The starting design was a 63-residue minibinder with a strand and two helices, its helices laid across the sheet of an ABM domain-containing protein from Actinomycetota.

Target sequence: MAFVCSATWTAKPGEEDTVRDALSHLSPAARQEPGNLYYQAYQSPEEPAVFRIFEVYTDKDAFTAHVSSEHFDQWGTSQAIPVLAERAHKTYETLDF

Starting design: SQVLVVVYDDNELNLSPEEIMMEIRELSYVFVDAVKEGKLNPKVRRAFYVVFHDLIEQLEKLL

Predicted structure:
Amino acid sequence: MAFVCSATWTAKPGEEDTVRDALSHLSPAARQEPGNLYYQAYQSPEEPAVFRIFEVYTDKDAFTAHVSSEHFDQWGTSQAIPVLAERAHKTYETLDF
Amino acid sequence: SQVLVVVYDDNELNLSPEEIMMEIRELSYVFVDAVKEGKLNPKVRRAFYVVFHDLIEQLEKLL
């Protein structure tokens, strides 16, 4: 079983570099989390304000640890999130019978 | 349906078929890079398939 997050962070006009910078620090820190299996941020070439993050964790508790982490607070909550026009995500659990 | 946990986000994204196809294309590039980097263990591969499946289902609802 894995816990999956597909997130969309849409920057306010002129804040794309602020969001990109935040993700440049958040990404390697997220990959060091013991419960993180995969973490990839990417930017739409057609819509430069739109950033997406594909994230995979061992379980929901590992995802909760990610969003509660000091690096998420520093780069996500304190830097990227305040300059977003829109923020959304979907979560999924894989069924590995 | 999705659970939104953020204060400033819309609970529903009304994507056009063209926007959904762009998201599928972009995620496919991420998938290919994961293959090239040797990062596609069975759990990560399954995670990609779940997200791709959801995007295709969203597209089908608009056809």
């Amino acid at each position: 079983m894995a816990f999956v997050c597909s997130a969309t962070w849409t920057a306010k006009p002129g804040e794309e570099d602020t969001v990109r910078d935040a993700l440049s620090h958040l990404s390697p820190a997220a990959r060091q989390e013991p419960g993180n299996l995969y973490y990839q941020a990417y930017q739409s070439p057609e819509e430069p304000a739109v950033f997406r993050i594909f994230e995979v964790y061992t379980d929901k508790d590992a995802f909760t640890a990610h969003v509660s982490s000091e690096h998420f607070d520093q780069w996500g909550t304190s830097q990227a999130i305040p300059v977003l026009a829109e923020r959304a995500h979907k979560t999924y659990e894989t069924l590995d019978f | 349906s999705q659970v939104l946990v953020v204060v400033y986000d819309d609970n529903e994204l009304n994507l056009s078929p063209e926007e959904i196809m762009m998201e599928i294309r972009e995620l496919s590039y991420v998938f290919v890079d994961a293959v090239k980097e040797g990062k596609l263990n069975p759990k990560v591969r399954r995670a990609f398939y779940v997200v791709f499946h959801d995007l295709i289902e969203q597209l089908e609802k608009l056809l």

All structures and outcomes here were computed, not measured, so every statement about binding is a prediction.

Binder L27, V30, V44, A47, F48, V50 and V51 covered a largely hydrophobic surface that included target V4, L37, Y38, Y42, F54, V56 and Y92. At its rim, binder E23 and E26 formed salt bridges with target R52, binder R25 with target E46, and binder D54 with target K90. Each step made substitutions in the incumbent, the best binder up to that point.

## Step 1: L4W+E26Y+K39A+F48M

L4W+E26Y+K39A+F48M ranked level with the starting design and was not kept. Binder W4 reached target Y92, and binder V3 and V5 gained backbone hydrogen bonds to target L95 and E93. However, binder position 26 lost its salt bridge to target R52, and binder R25 its bridge to target E46. Gains and losses may have cancelled.

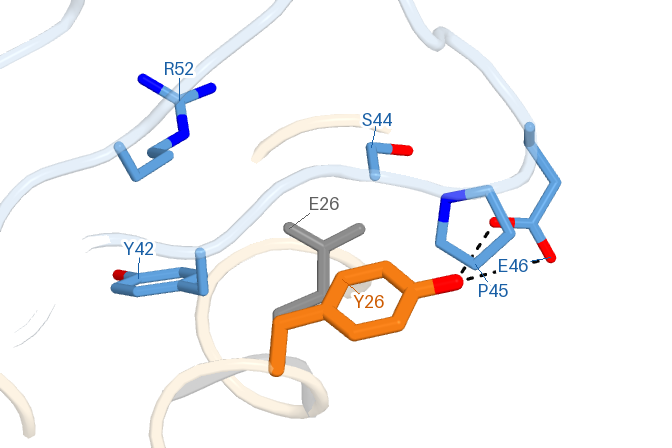
E26Y, with the old side chain gray, the new one orange, and target Y42, S44, P45, E46 and R52 blue. Each close-up shows one of several predicted models, with close polar atoms joined by dashes; only those that persist from model to model count as bonds in the text.

## Step 2: E19D+R25F+F48Q+D54N

E19D+R25F+F48Q+D54N ranked far lower, and the binder could not be placed reliably. The substitutions removed the charges that had paired with target E46 and K90 and put a polar amide where a ring had met target Y38 and F54. Any of these could have contributed.

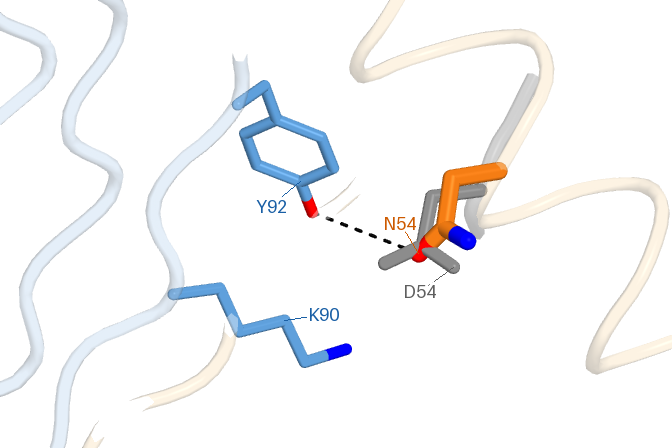
D54N beside target K90 and Y92.

## Step 3: Y8F+D9A+F48L+V50M

With Y8F+D9A+F48L+V50M, the design ranked far below the incumbent. Binder L48 still touched target F54 but no longer Y38, while binder M50 extended beyond target Y92 to E93 and T94. Poorer fit of the second helix was plausible, although the accompanying strand substitutions prevented assigning a cause.

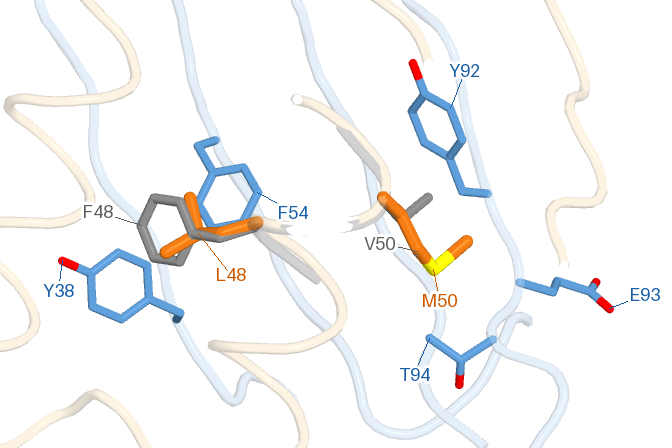
V50M and F48L with target Y38, F54, Y92, E93 and T94.

## Step 4: K43V

K43V left the ranking essentially unchanged. The lysine had rested against target L37, whereas valine only grazed L37 and A2, suggesting that this peripheral contact mattered little.

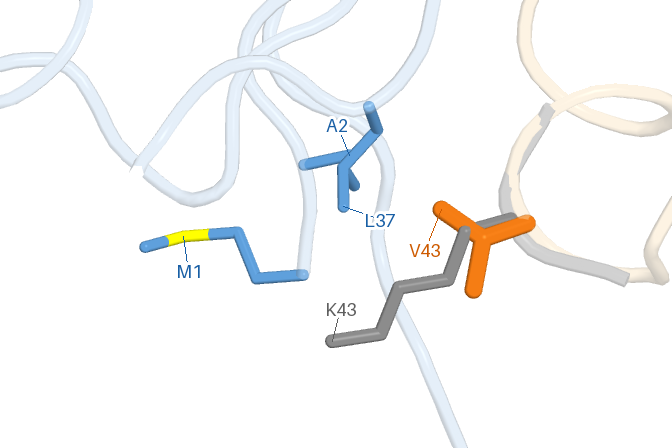
K43V near target M1, A2 and L37.

## Step 5: E26V+V44F+V50L+Q58V

E26V+V44F+V50L+Q58V ranked much lower and gave no dependable model of the complex. Valine could not reproduce the polar bonds from binder E26 to target S44 and R52. Larger side chains at binder positions 44 and 50 might also have crowded the target sheet, but these effects were not separated.

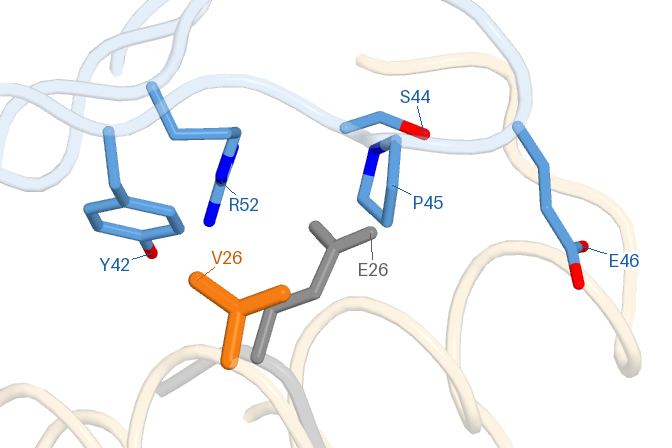
E26V among target Y42, S44, P45, E46 and R52.

## Step 6: V6M+L13N+R46P+A47E

The variant V6M+L13N+R46P+A47E ranked far lower, with its placement uncertain. Binder A47 had sat against target V4, F54 and V56, where a glutamate would probably bury an unpaired charge. Proline at the preceding position could also have disrupted the helix, because it lacks a backbone hydrogen-bond donor.

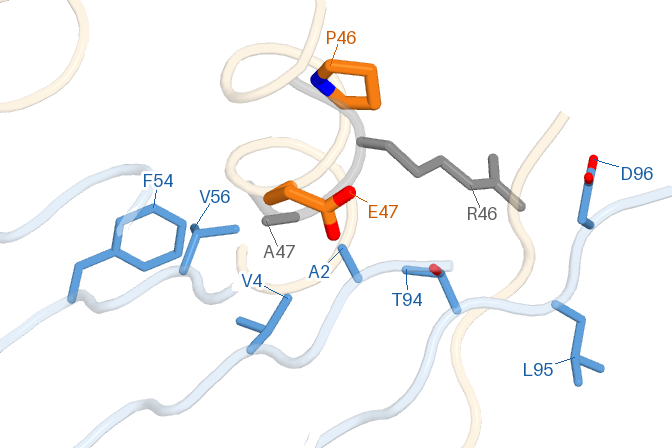
A47E and R46P with target residues including V4, F54, V56 and T94.

## Step 7: R46Y

R46Y ranked about even with the incumbent. Arginine had packed against target T94, and tyrosine only brushed T94 and D96. Although binder L4 gained contact with target L95, no net benefit appeared.

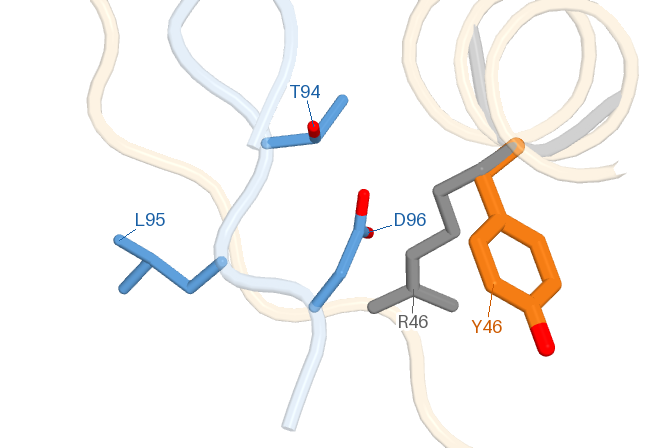
R46Y beside target T94, L95 and D96.

## Step 8: D10E+L13Y+M22K+R46V

The ranking held steady with D10E+L13Y+M22K+R46V, so the starting design remained the incumbent. Binder K22 added a salt bridge to target E46, binder Y13 lost the leucine's contact with target A88, and binder V46 stayed against target T94. Surface salt bridges compete with water, which may explain why the new one brought no evident gain.

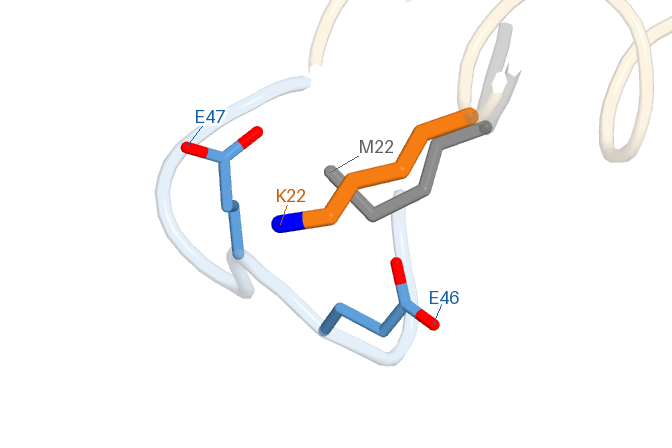
M22K facing target E46 and E47.

## Step 9: L4Y

L4Y ranked higher and became the incumbent. Leucine had made no consistent target contact, but tyrosine lay against target Y92, which lost its contact with binder V51. Binder V3 and V5 also formed backbone hydrogen bonds with target L95 and E93.

The ring appeared to help seat the binder strand along the edge of the target sheet, where backbone groups can pair with an incoming strand. Tryptophan had been accompanied by the same pairing in step 1, where the other substitutions may have masked a benefit.

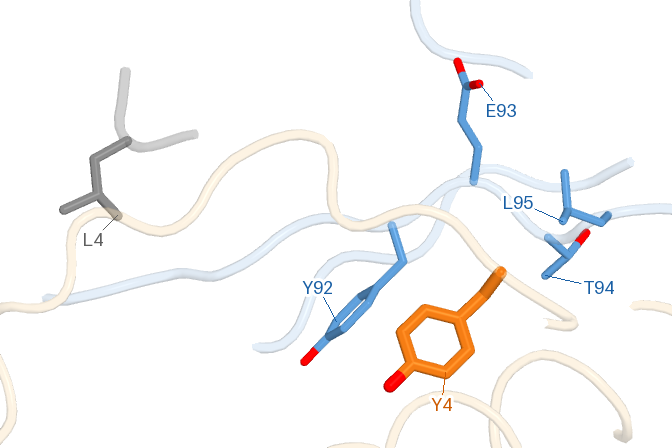
L4Y near target Y92, E93, T94 and L95, with the old binder laid onto the new pose.

## Step 10: V3P+V5R+E12G+E23Q

Added to L4Y, V3P+V5R+E12G+E23Q ranked higher and was carried forward. Binder R5 kept the backbone bond to target E93 and added a salt bridge to its side chain, while binder P3 preserved the backbone bond to target L95. Binder Q23 still touched target R52 without the former charge pair, and binder G12 gave up glancing contacts with target R87 and A88. Reinforced strand pairing was a reasonable explanation, but no substitution could be credited individually.

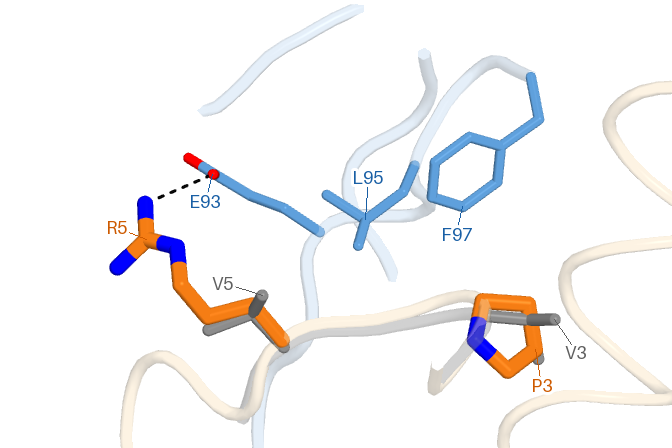
V5R and V3P alongside target E93, L95 and F97.

## Step 11: L62A

L62A ranked level with the new incumbent. Neither side chain made lasting contact with the target, consistent with this end of the second helix lying outside the interface.

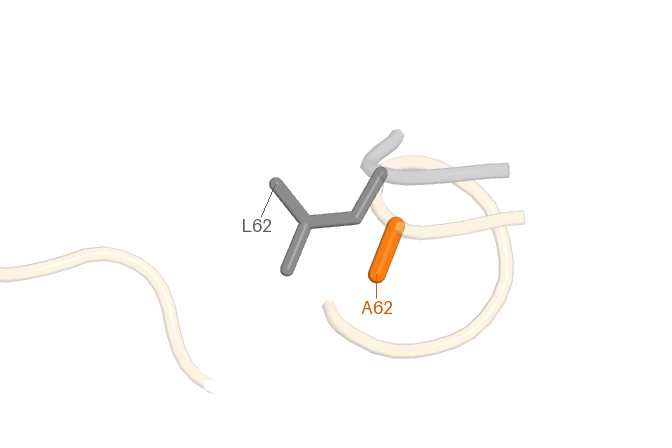
L62A, with no target residue close enough to be drawn.

## Step 12: M22Q

M22Q made no appreciable difference to the ranking. Methionine had touched target E46 and E47, and glutamine retained only E46. This acidic loop seemed to accept either a polar or a nonpolar neighbor.

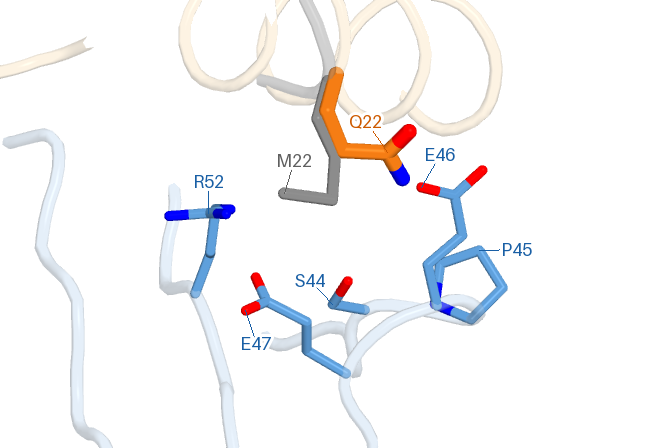
M22Q near target S44, P45, E46, E47 and R52.

## Step 13: L13R

The L13R variant ranked alongside the incumbent. It exchanged packing against target A88 for a salt bridge to target E86, and binder D10 also lost contact with target A88. As in step 8, an added charge pair came without a net advantage.

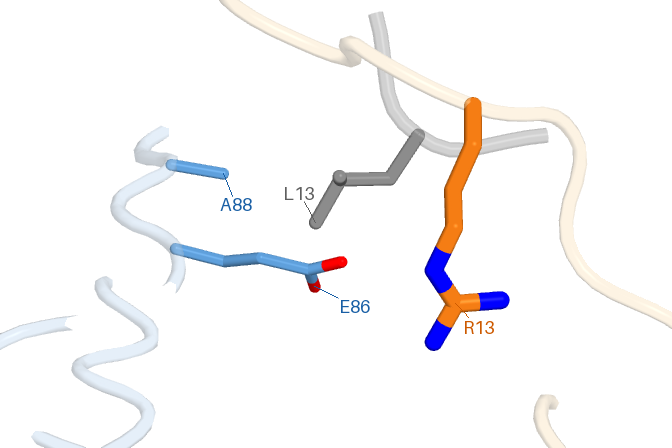
L13R with target E86 and A88.

## Step 14: P3L

P3L ranked neither clearly higher nor lower. The hydrogen bond to target L95 persisted, as it had with valine and proline. Because that bond joined backbone atoms, side-chain identity probably mattered little.

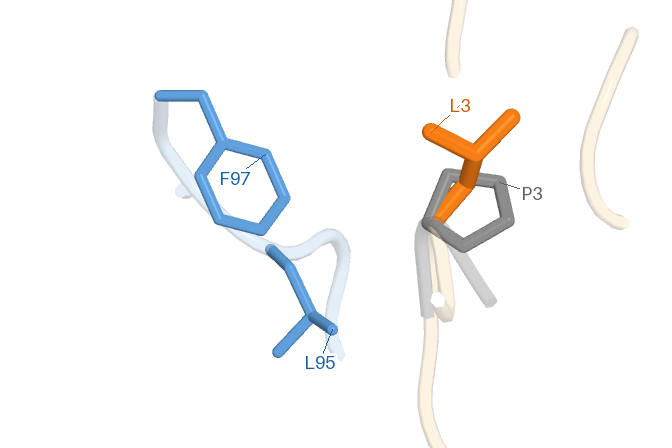
P3L next to target L95 and F97.

## Step 15: E26Y

On its own, E26Y roughly tied with the incumbent. Tyrosine stayed against target Y42, S44 and P45 and hydrogen-bonded to target E46, replacing the polar bonds to target S44 and R52. Binder R25 again lost its salt bridge. The new contacts apparently compensated, so a negative charge was not essential here.

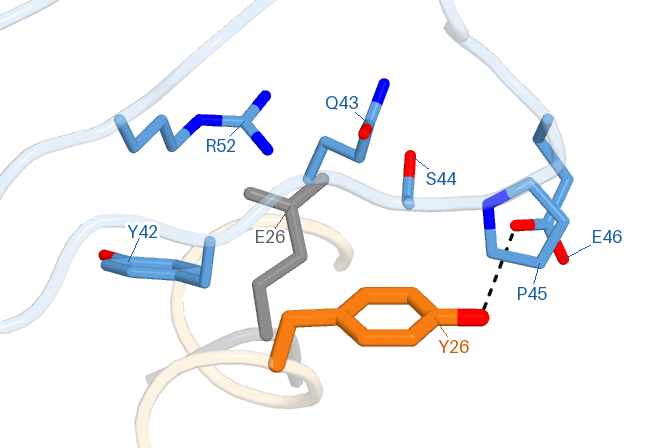
E26Y among target Y42, Q43, S44, P45, E46 and R52.

## Step 16: V7I

After V7I, the ranking was much the same. Both residues packed against target F3, Y92 and E93 and shared a backbone hydrogen bond with target T91. Both are beta-branched and suit a strand, and the extra carbon found no new partner.

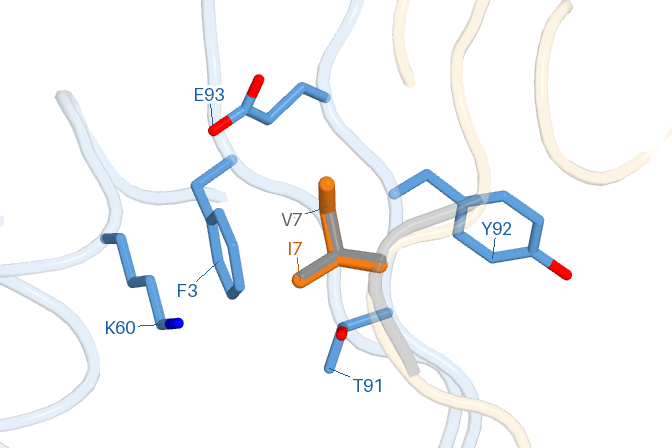
V7I with target F3, K60, T91, Y92 and E93.

## Step 17: D9E

D9E ranked on a par with the incumbent. Glutamate preserved the packing and salt bridge with target K90, whose flexible side chain could presumably accommodate either length of acid.

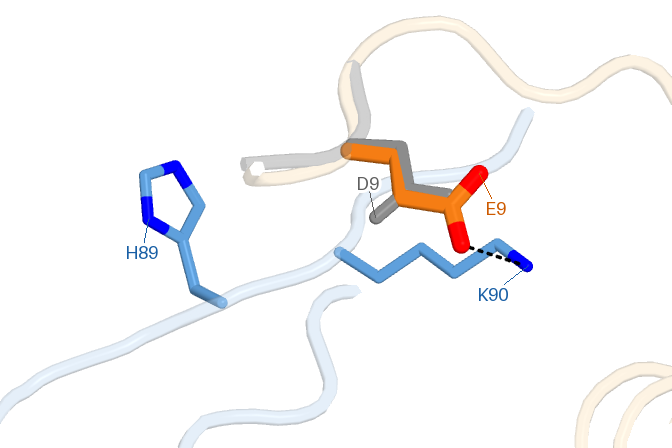
D9E beside target H89 and K90.

## Step 18: F48M

F48M ranked lower. Phenylalanine had spanned target Y38 and F54, whereas methionine reached only F54, despite small contact gains by neighboring binder residues. Leucine had likewise lost target Y38 in step 3. Methionine had touched both rings in step 1, however, so the broad aromatic face may have mattered more than reach alone. This substitution may also have offset a gain from L4W in that step.

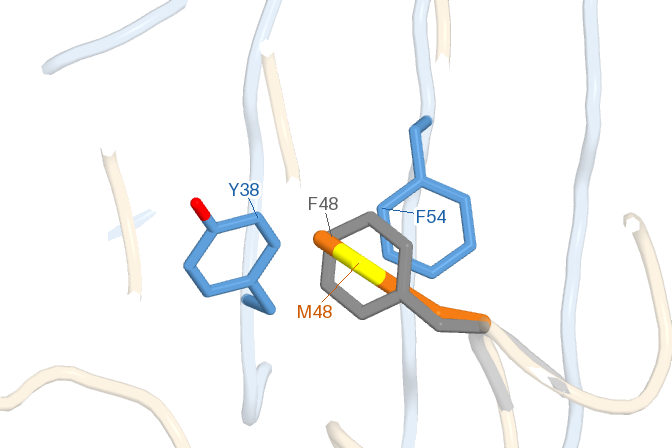
F48M against target Y38 and F54.

## Step 19: V50M

V50M alone ranked far lower. Valine had contacted target Y92, and methionine added target V4 and T94, so lost contacts did not explain the drop. The longer side chain may have interfered with the seating of the helix or the paired strand. A need for compactness would also fit steps 3 and 5, which included methionine and leucine here.

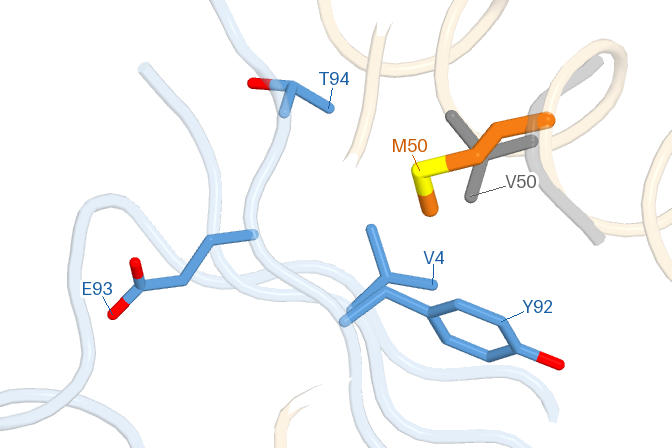
V50M with target V4, Y92, E93 and T94.

## The final design

The best design was the incumbent from step 10, carrying V3P+L4Y+V5R+E12G+E23Q. It ranked far higher than the start, and its interface was predicted with confidence.

Final sequence: SQPYRVVYDDNGLNLSPEEIMMQIRELSYVFVDAVKEGKLNPKVRRAFYVVFHDLIEQLEKLL

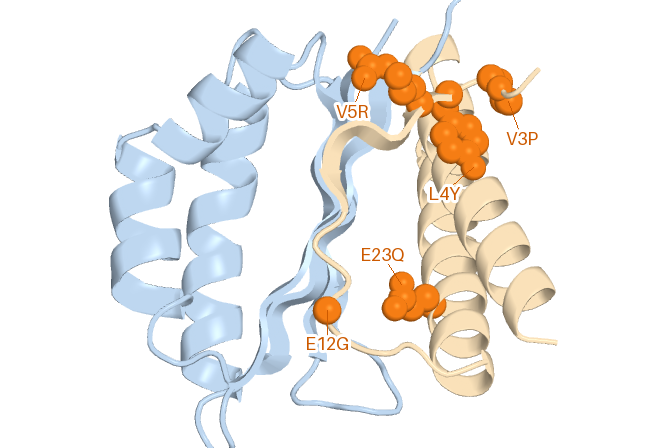
The final complex, with the target pale blue, the binder pale orange, and side chains that differ from the start as orange spheres.

## What the target favored

The predictions favored a binder that covered the face of the target sheet with helices and paired a strand along its edge. Backbone hydrogen bonds joined binder P3, R5, V7, Y8 and D10 to the target stretch from H89 to L95. An aromatic residue at binder position 4 appeared to support this pairing by contacting target Y92, and tyrosine there was the only substitution to rank higher on its own. Binder R5 complemented target E93, although its contribution was not isolated. Binder position 7 accepted valine or isoleucine, and position 9 accepted either acid opposite target K90.

On the sheet face, the predictions favored phenylalanine at binder position 48, against target Y38 and F54, and compact valine at binder position 50, against target Y92. Nonpolar binder L27, V30, V44, A47 and V51 completed the patch, and binder D54 bonded to target K90 and Y92, though none was tested alone. Binder position 26 accepted glutamate or tyrosine, both able to pack and hydrogen-bond near target S44.

The clearest choice to avoid was methionine at binder position 48 or 50. Charge at binder position 47, proline at 46 and a polar residue at 48 were also suspect, but appeared only in combinations. Extra salt bridges from binder positions 13 and 22 brought no evident gain in predicted binding, which seemed to depend more on a paired strand and closely fitted hydrophobic side chains.